The target is an AAA+ ATPase domain-containing protein from Flavobacteriales.

Target sequence: MSRALTVKNLYQKKFETFEFDGPWKEVFGNPSRSGIWLIYGKEKNGKTWGTLLLADYLSKFERVLYVSAEEGADMEFQRACQRAKIDKSSNMLIIEYEPIESLYKRLKTRKAPKIVVLDNLTMYNDELKASGIKKLKQDFPDTLFICVAHEERNKPYTAAATMASKLAKVIIRVQGLCLIVGGRVPGGNLNIDEEKAQLYHGTKK

Starting nanobody, numbered sequentially along the chain: DVQLQESGGGLVQAGGSLRLSCAASGSSYTPFEMGWWRQAPGKEREFVARIVAPVQKLLADSVKGRFTISIDSAENTLALQMNRLKPEDTAVYYCFAQDIKKYWGQGTQVTVSS

Predicted structure:
């Protein structure tokens, strides 16, 4: 049960944010280190590539747990990480699918990663649903959950993805090798440079 | 290409209401973002309200509690319900939609008299 706050208490409350730089700051600002983010798109549009580039950038700030639930840690995922030029020393841990109860136990440890990428919500369709996304946010208030969803009919697919989009501080649609960023951030487009495996901001649309 | 057509602007007394509409035509279109910006004389264009990933609604602080944004996906129509209007809400209201490219409507004038 959460405690009520006075306005004075609220104004005294301190919030941790990421101190982003370059095109990341231009598009995301300095967002909160906790909450829900949503990434959705089709694989052919660079969804996994863009998600890995984002996760790698975030790993500079905190340990990232990448749950490769749909793809697993197979040859194709390895090649995706290599294409994203993720360094061997990256502060990123990769696991395959595990039931949500097991993930909860992992996240309750003292050394738990503070950034969790759920790739993707479809693999948890029976376990999370809309209420499960709310519960994750409530149970882990200092953790950032980056929810990855399939795109169907130009929107995030599943009830859990819909709830994630309602709660998200950052929403990203991946289309045409471009991360279209919105939500409670400045917003903008981050394009994937295929040769350098980098995101750049320089196109007005 | 997407074409945006605003309607519903006009003159209203303070405390009154108006409903703006924006029709998105050309295709069965569900953009990443649709919304409204406004521009008062002598001021820069400012954000009013948007819908992101067709379900997340975000409103500017100056209009929260007074304005409501909605979308009818069956008709591709974006609406802005404006209640308890104030003279400072006087502006040209622009509809926009965004994917990789941004699309703007031509604007509709809203004038709120004292």
């Amino acid at each position: 049960m959460s405690r009520a706050l006075t306005v004075k208490n609220l104004y005294q409350k301190k919030f941790e944010t990421f101190e982003f730089d370059g095109p990341w700051k231009e598009v995301f600002g300095n967002p909160s280190r906790s909450g829900i983010w949503l990434i959705y798109g089709k694989e052919k549009n660079g969804k996994t590539w863009g998600t890995l580039l984002l996760a790698d950038y975030l790993s500079k700030f905190e340990r990232v747990l990448y749950v490769s639930a749909e793809e697993g840690a197979d040859m194709e995922f390895q090649r995706a990480c290599q294409r994203a030029k993720i360094d061997k020393s990256s502060n990123m841990l990769i696991i395959e699918y595990e039931p949500i109860e097991s993930l909860y136990k992992r996240l309750k440890t003292r050394k738990a990663p503070k950034i969790v990428v759920l790739d993707n919500l479809t693999m948890y369709n029976d376990e999370l649903k809309a209420s499960g996304i709310k519960k994750l946010k409530q149970d882990f208030p200092d953790t950032l959950f980056i929810c990855v969803a399939h795109e169907e009919r130009n929107k995030p697919y599943t009830a859990a993805a819909t709830m994630a989009s309602k709660l998200a501080k950052v929403i990203i649609r991946v289309q045409g090798l471009c991360l279209i960023v919105g939500g409670r951030v400045p917003g903008g487009n981050l394009n994937i440079d295929e040769e350098k495996a980098q995101l750049y901001h320089g196109t007005k649309k | 290409d997407v074409q945006l057509q605003e309607s519903g602007g006009g003159l209203v007394q303070a405390g009154g209401s108006l409903r703006l509409s924006c029709a998105a035509s050309g295709s069965s279109y569900t953009p990443f973002e649709m919304g409204w910006w406004r521009q008062a004389p002598g001021k820069e264009r400012e954000f009013v309200a948007r819908i992101v990933a067709p379900v997340q609604k975000l409103l500017a602080d100056s209009v929260k509690g007074r304005f409501t944004i909605s979308i009818d996906s069956a008709e591709n129509t974006l609406a802005l319900q404006m209640n308890r209007l104030k003279p400072e809400d006087t502006a040209v209201y622009y509809c926009f939609a965004q994917d990789i490219k941004k699309y703007w409507g031509q604007g509709t004038q809203v004038t709120v008299s004292s």

All structures and binding effects described here are computed predictions, and none is a measurement.

## Glycine at 100

What happens to predicted binding if we go with I100->G in the binder's CDR3? It gets weaker. I100 rests against target Q175 and I180, and its backbone hydrogen-bonds to target N189. Glycine only grazes I180 and N189 and loses that bond, perhaps because it makes the loop more flexible. The starting design remains the reference, the best so far.

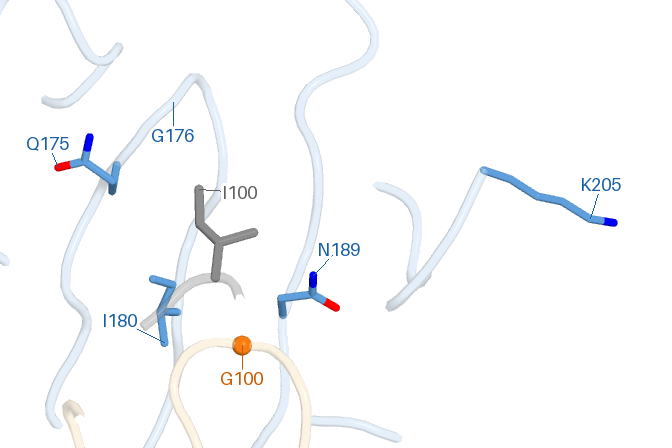
I100->G near target Q175, I180 and N189, with the old side chain gray, the new one orange and target residues blue. The close-ups each come from a single predicted structure, whose polar contacts are dashed; only those that persist from model to model count as bonds in the text.

## Tyrosine at 32

Suppose F32->Y were introduced into CDR1. What would happen to binding? It is predicted to weaken. Binder F32 lies against a largely hydrophobic patch of target Y40, I171, R173, I180, V181 and G182. Tyrosine gains a hydrogen bond to the I171 backbone but loses V181 and G182, while binder A53 loses Y40 and I171. The hydroxyl probably displaces the ring, and new contacts elsewhere do not compensate.

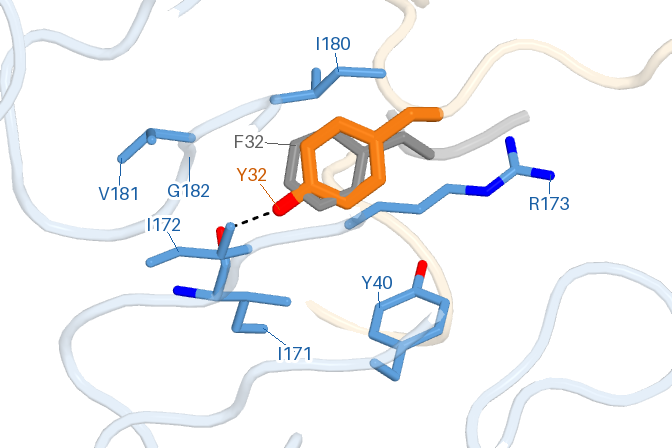
F32->Y among target Y40, I171, R173 and I180.

## Arginine at 30

Is the binder predicted to bind better with T30->R in CDR1? No, far worse. Binder T30 touches target N154, whereas the variant cannot be placed reliably on the target. A long, positive side chain may be unwelcome in a loop bearing target R153 and K155.

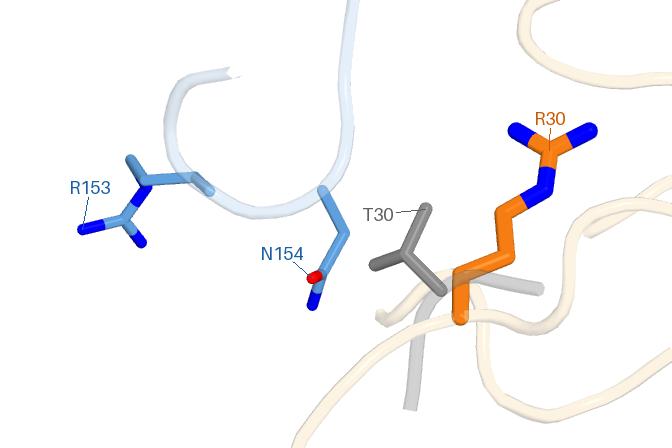
T30->R beside target R153 and N154.

## Asparagine at 32

What does F32->N do to predicted binding? It becomes much weaker, and no dependable complex emerges. A small polar amide probably cannot replace the binder's aromatic ring against target Y40, I171 and I180.

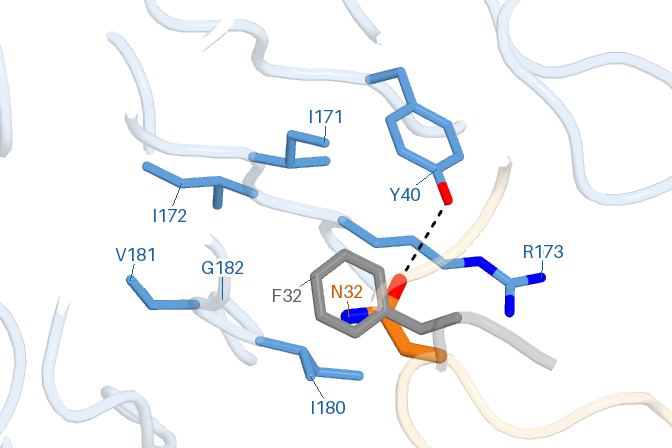
F32->N facing target Y40, I171 and I180.

## Threonine at 32

Suppose the binder carried F32->T. What would happen? Modelled binding would fall sharply, with the binder's position left uncertain. Threonine is short and partly polar, so it likely leaves much of the target's hydrophobic patch uncovered.

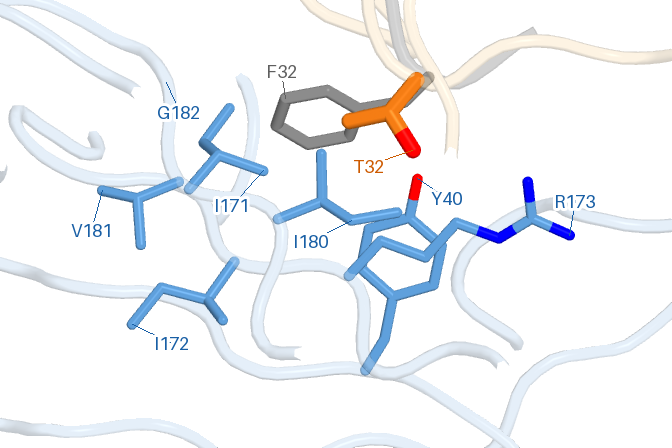
F32->T near target I171, I180 and V181.

## Glutamine at 33

Is predicted binding better with E33->Q in CDR1? Yes, and this variant becomes the reference. Neither residue makes a lasting contact with the target, although binder I100 trades target Q175 for C178. The edit removes a negative charge, but the contacts do not explain the gain.

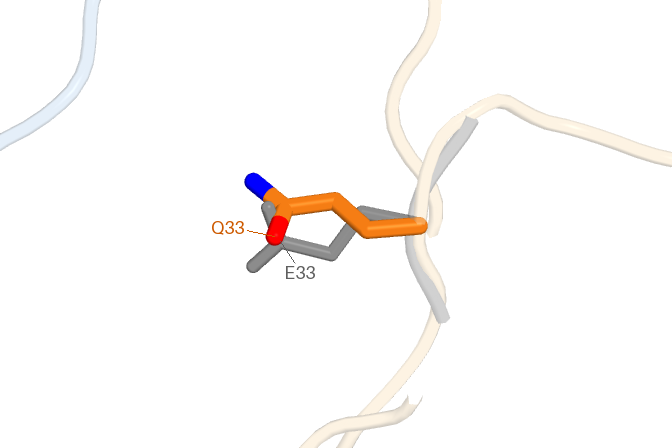
E33->Q, with no target residue close enough to be drawn.

## Tyrosine at 99

What happens if we go with D99->Y in CDR3? Predicted binding gets far weaker, with no trustworthy binding arrangement. Binder D99 forms a salt bridge with target R173, which also touches binder F32. Bulky, neutral tyrosine cannot supply that charge pairing, a likely cause of the drop.

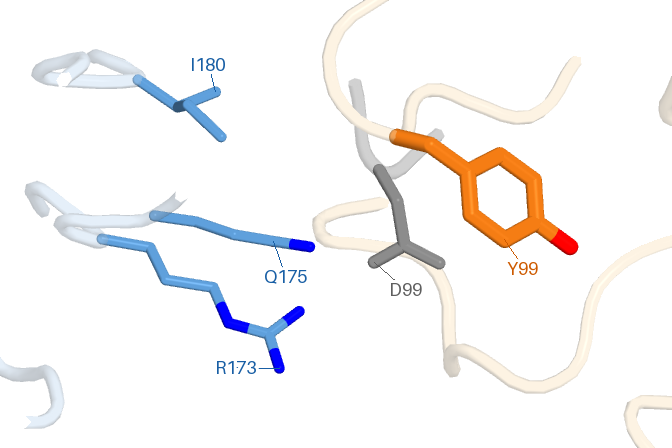
D99->Y near target R173, Q175 and I180.

## Isoleucine at 32

Suppose F32->I were introduced into the binder. How would it fare? Binding is expected to weaken greatly, and the complex is no longer well defined. Isoleucine is hydrophobic, so the patch spanning target Y40 to G182 seems also to need the breadth of a flat ring.

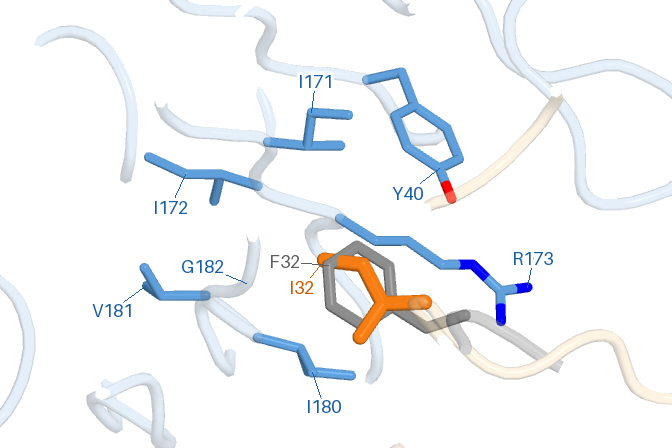
F32->I among target Y40, I171, I180 and G182.

## Positions 32, 55 and 58

Does the binder do better with F32->M, V55->A and L58->P? No, predicted binding is far worse, with no reliable placement. In the reference's CDR2, V55 meets target S165 and K166, and L58 meets target G183 and R184. Both side chains shrink, proline constrains the backbone, and the ring at 32 disappears. No one edit can be singled out.

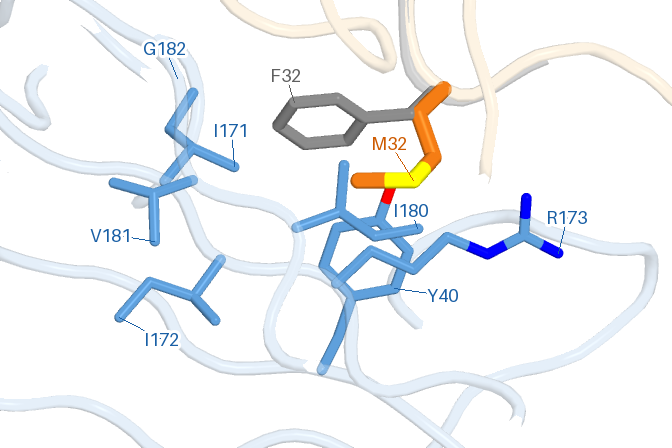
F32->M near target Y40, I171 and I180, with the variant laid onto the earlier design's pose.

## Threonine at 32 with Q33

What happens if we go with F32->T now that the reference carries Q33? Predicted binding again drops steeply, and the binder has no settled position. Glutamine next door apparently cannot offset losing the ring from the target's hydrophobic patch.

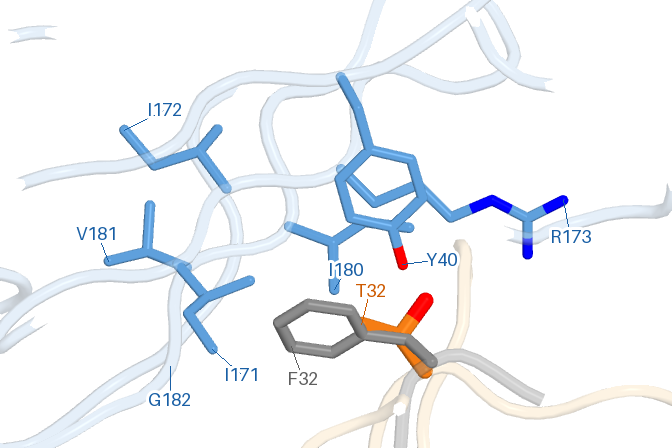
F32->T facing target Y40, I171 and R173.

## Positions 30, 53 and 100

Suppose T30->W, A53->I and I100->T were introduced together. What would happen? Computed binding would be much weaker, with no credible complex. In the reference, T30 touches target N154 and K155, and A53 in CDR2 fits against target Y40, P156 and I171. Larger residues may crowd both sites, while threonine offers less hydrophobic surface to target C178 and I180. These effects cannot be separated.

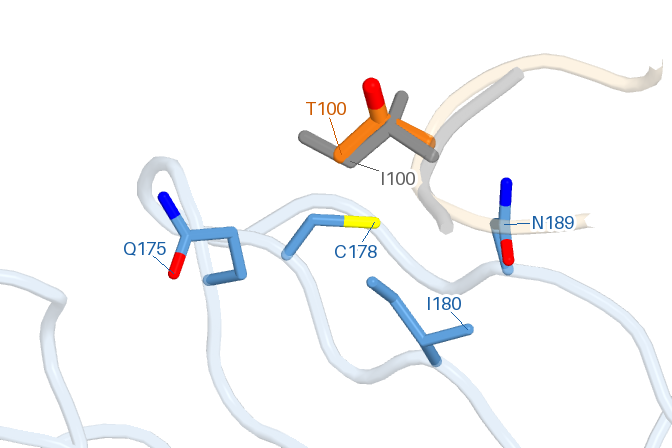
I100->T near target C178, I180 and N189.

## Positions 30, 58 and 99

Is binding predicted to improve with T30->I, L58->F and D99->Y in the binder? No, it is far worse, and the binder's placement is unresolved. D99->Y, which removes the salt bridge to target R173, has a similar outcome alone. That leaves us little evidence on isoleucine near target N154 or phenylalanine near target R184.

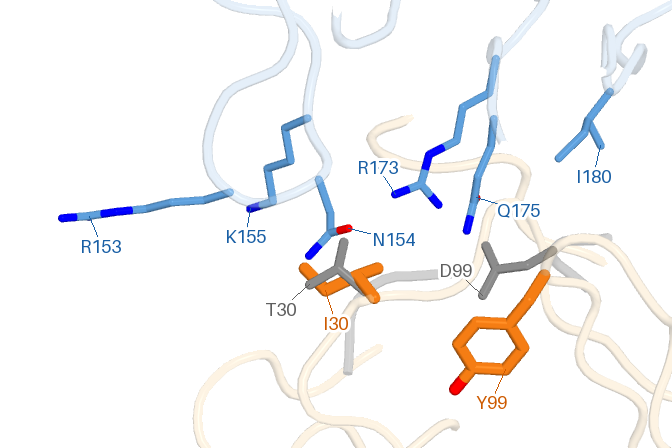
T30->I and D99->Y with target N154, K155 and R173.

## Positions 30, 52 and 54

What if the binder takes T30->D, V52->A and P54->V? Predicted binding weakens greatly, and no dependable structure results. Position 30 gains a charge beside target N154, while CDR2 loses some of V52's bulk against target I171 and the rigid proline against target K155. Any of these could contribute.

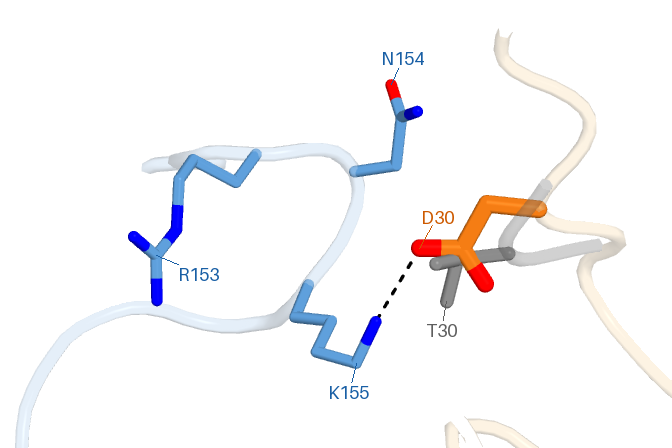
T30->D beside target R153, N154 and K155.

## Arginine at 98

Suppose Q98->R were introduced into CDR3. What would happen to binding? It is predicted to improve, making this the new reference. Binder Q98 only brushes target I180 and N189. Arginine hydrogen-bonds to target N189 and to the backbones of V181 and G188. Its reach and hydrogen-bond donors probably suit these backbone oxygens, outweighing binder L58's lost contacts with target G183 and R184.

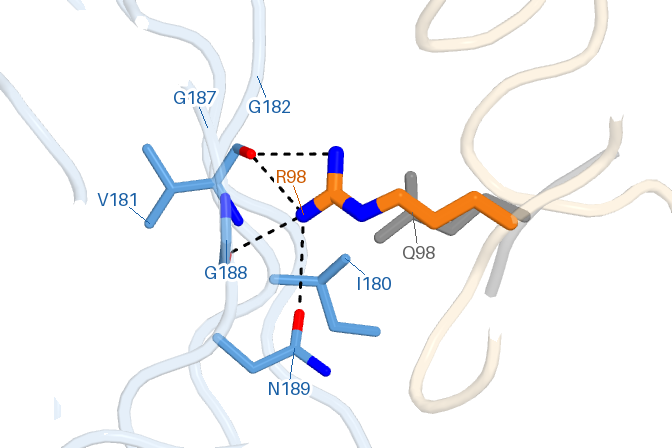
Q98->R near target V181, G188 and N189.

## Valine at 30

Does the binder bind better with T30->V? No, the prediction is about the same, so the reference keeps threonine. Both similarly sized residues only skim target N154 and R173, suggesting that the hydroxyl adds little.

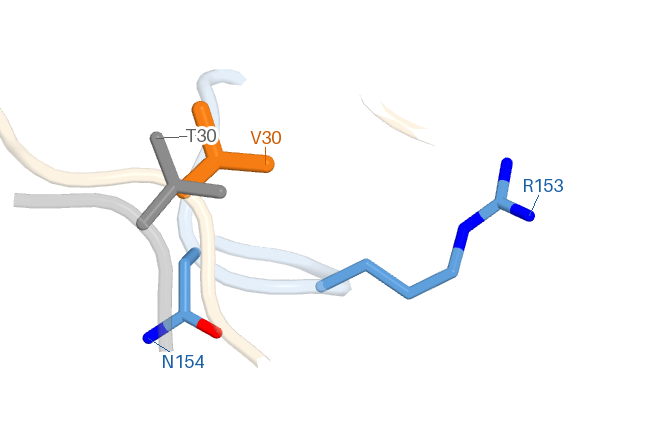
T30->V beside target R153 and N154.

## Positions 29, 54 and 100

What happens to predicted binding if we go with Y29->W, P54->G and I100->S in the binder? It improves, and all three edits enter the reference. W29 in CDR1 loses tyrosine's faint contact with target N154, and G54 loses proline's contact with target K155. S100 gives up target C178 and I180 but, unlike the earlier glycine, retains the backbone hydrogen bond to N189. These losses do not explain the gain, and no edit can be credited alone.

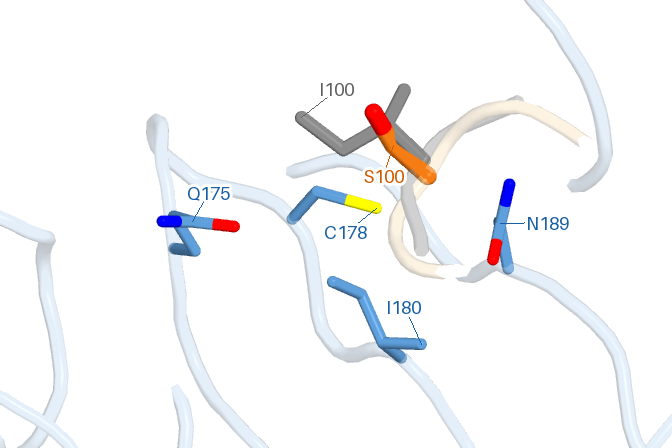
I100->S near target C178, I180 and N189.

## Positions 32, 98 and 100

Suppose F32->N, R98->K and S100->N were introduced into the binder. What would happen? Predicted binding would be far weaker, with no reliable complex. F32->N is already very damaging alone. Lysine may also be unable to reproduce arginine's bonds to target V181, G188 and N189, but its effect, like that of asparagine at 100, is not isolated.

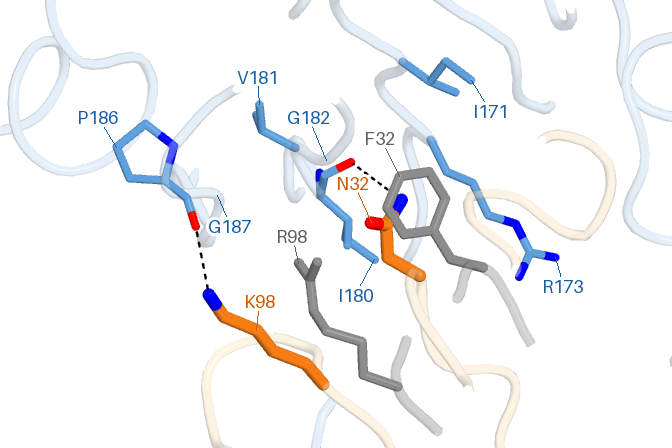
F32->N and R98->K near target I171, I180, V181 and G187.

## What the target wants

The best design carries Y29->W, E33->Q, P54->G, Q98->R and I100->S. It is predicted to bind far better than the start, with a confidently modelled interface.

Final sequence: DVQLQESGGGLVQAGGSLRLSCAASGSSWTPFQMGWWRQAPGKEREFVARIVAGVQKLLADSVKGRFTISIDSAENTLALQMNRLKPEDTAVYYCFARDSKKYWGQGTQVTVSS

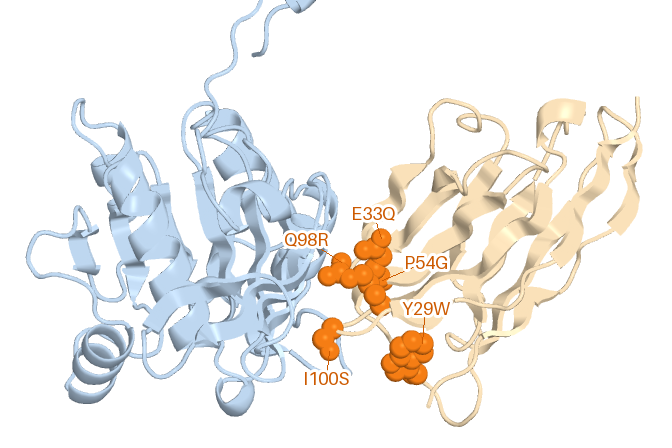
The final complex, with the target pale blue, the binder pale orange and side chains that differ from the start as orange spheres.

The predictions favor phenylalanine at binder position 32, covering the target patch around Y40, I171 and I180. In CDR3 they favor arginine at 98, donating hydrogen bonds to target V181, G188 and N189, and aspartate at 99, paired with target R173. Position 100 can be small and polar, at least alongside W29 and G54, with its backbone still bonded to N189. Glutamine is preferred to glutamate at 33, and threonine or valine suits 30.

In CDR2, binder R50 hydrogen-bonds to the target backbone at G183, and Q56 does so at S165 and A168. Compact hydrophobic V52, A53 and V55 meet target I171, Y40 and K166, respectively, although none of these CDR2 positions is tested alone.

The predictions argue against glycine at 100, arginine at 30, tyrosine in place of the salt-bridging D99, and every tested replacement for F32, even tyrosine.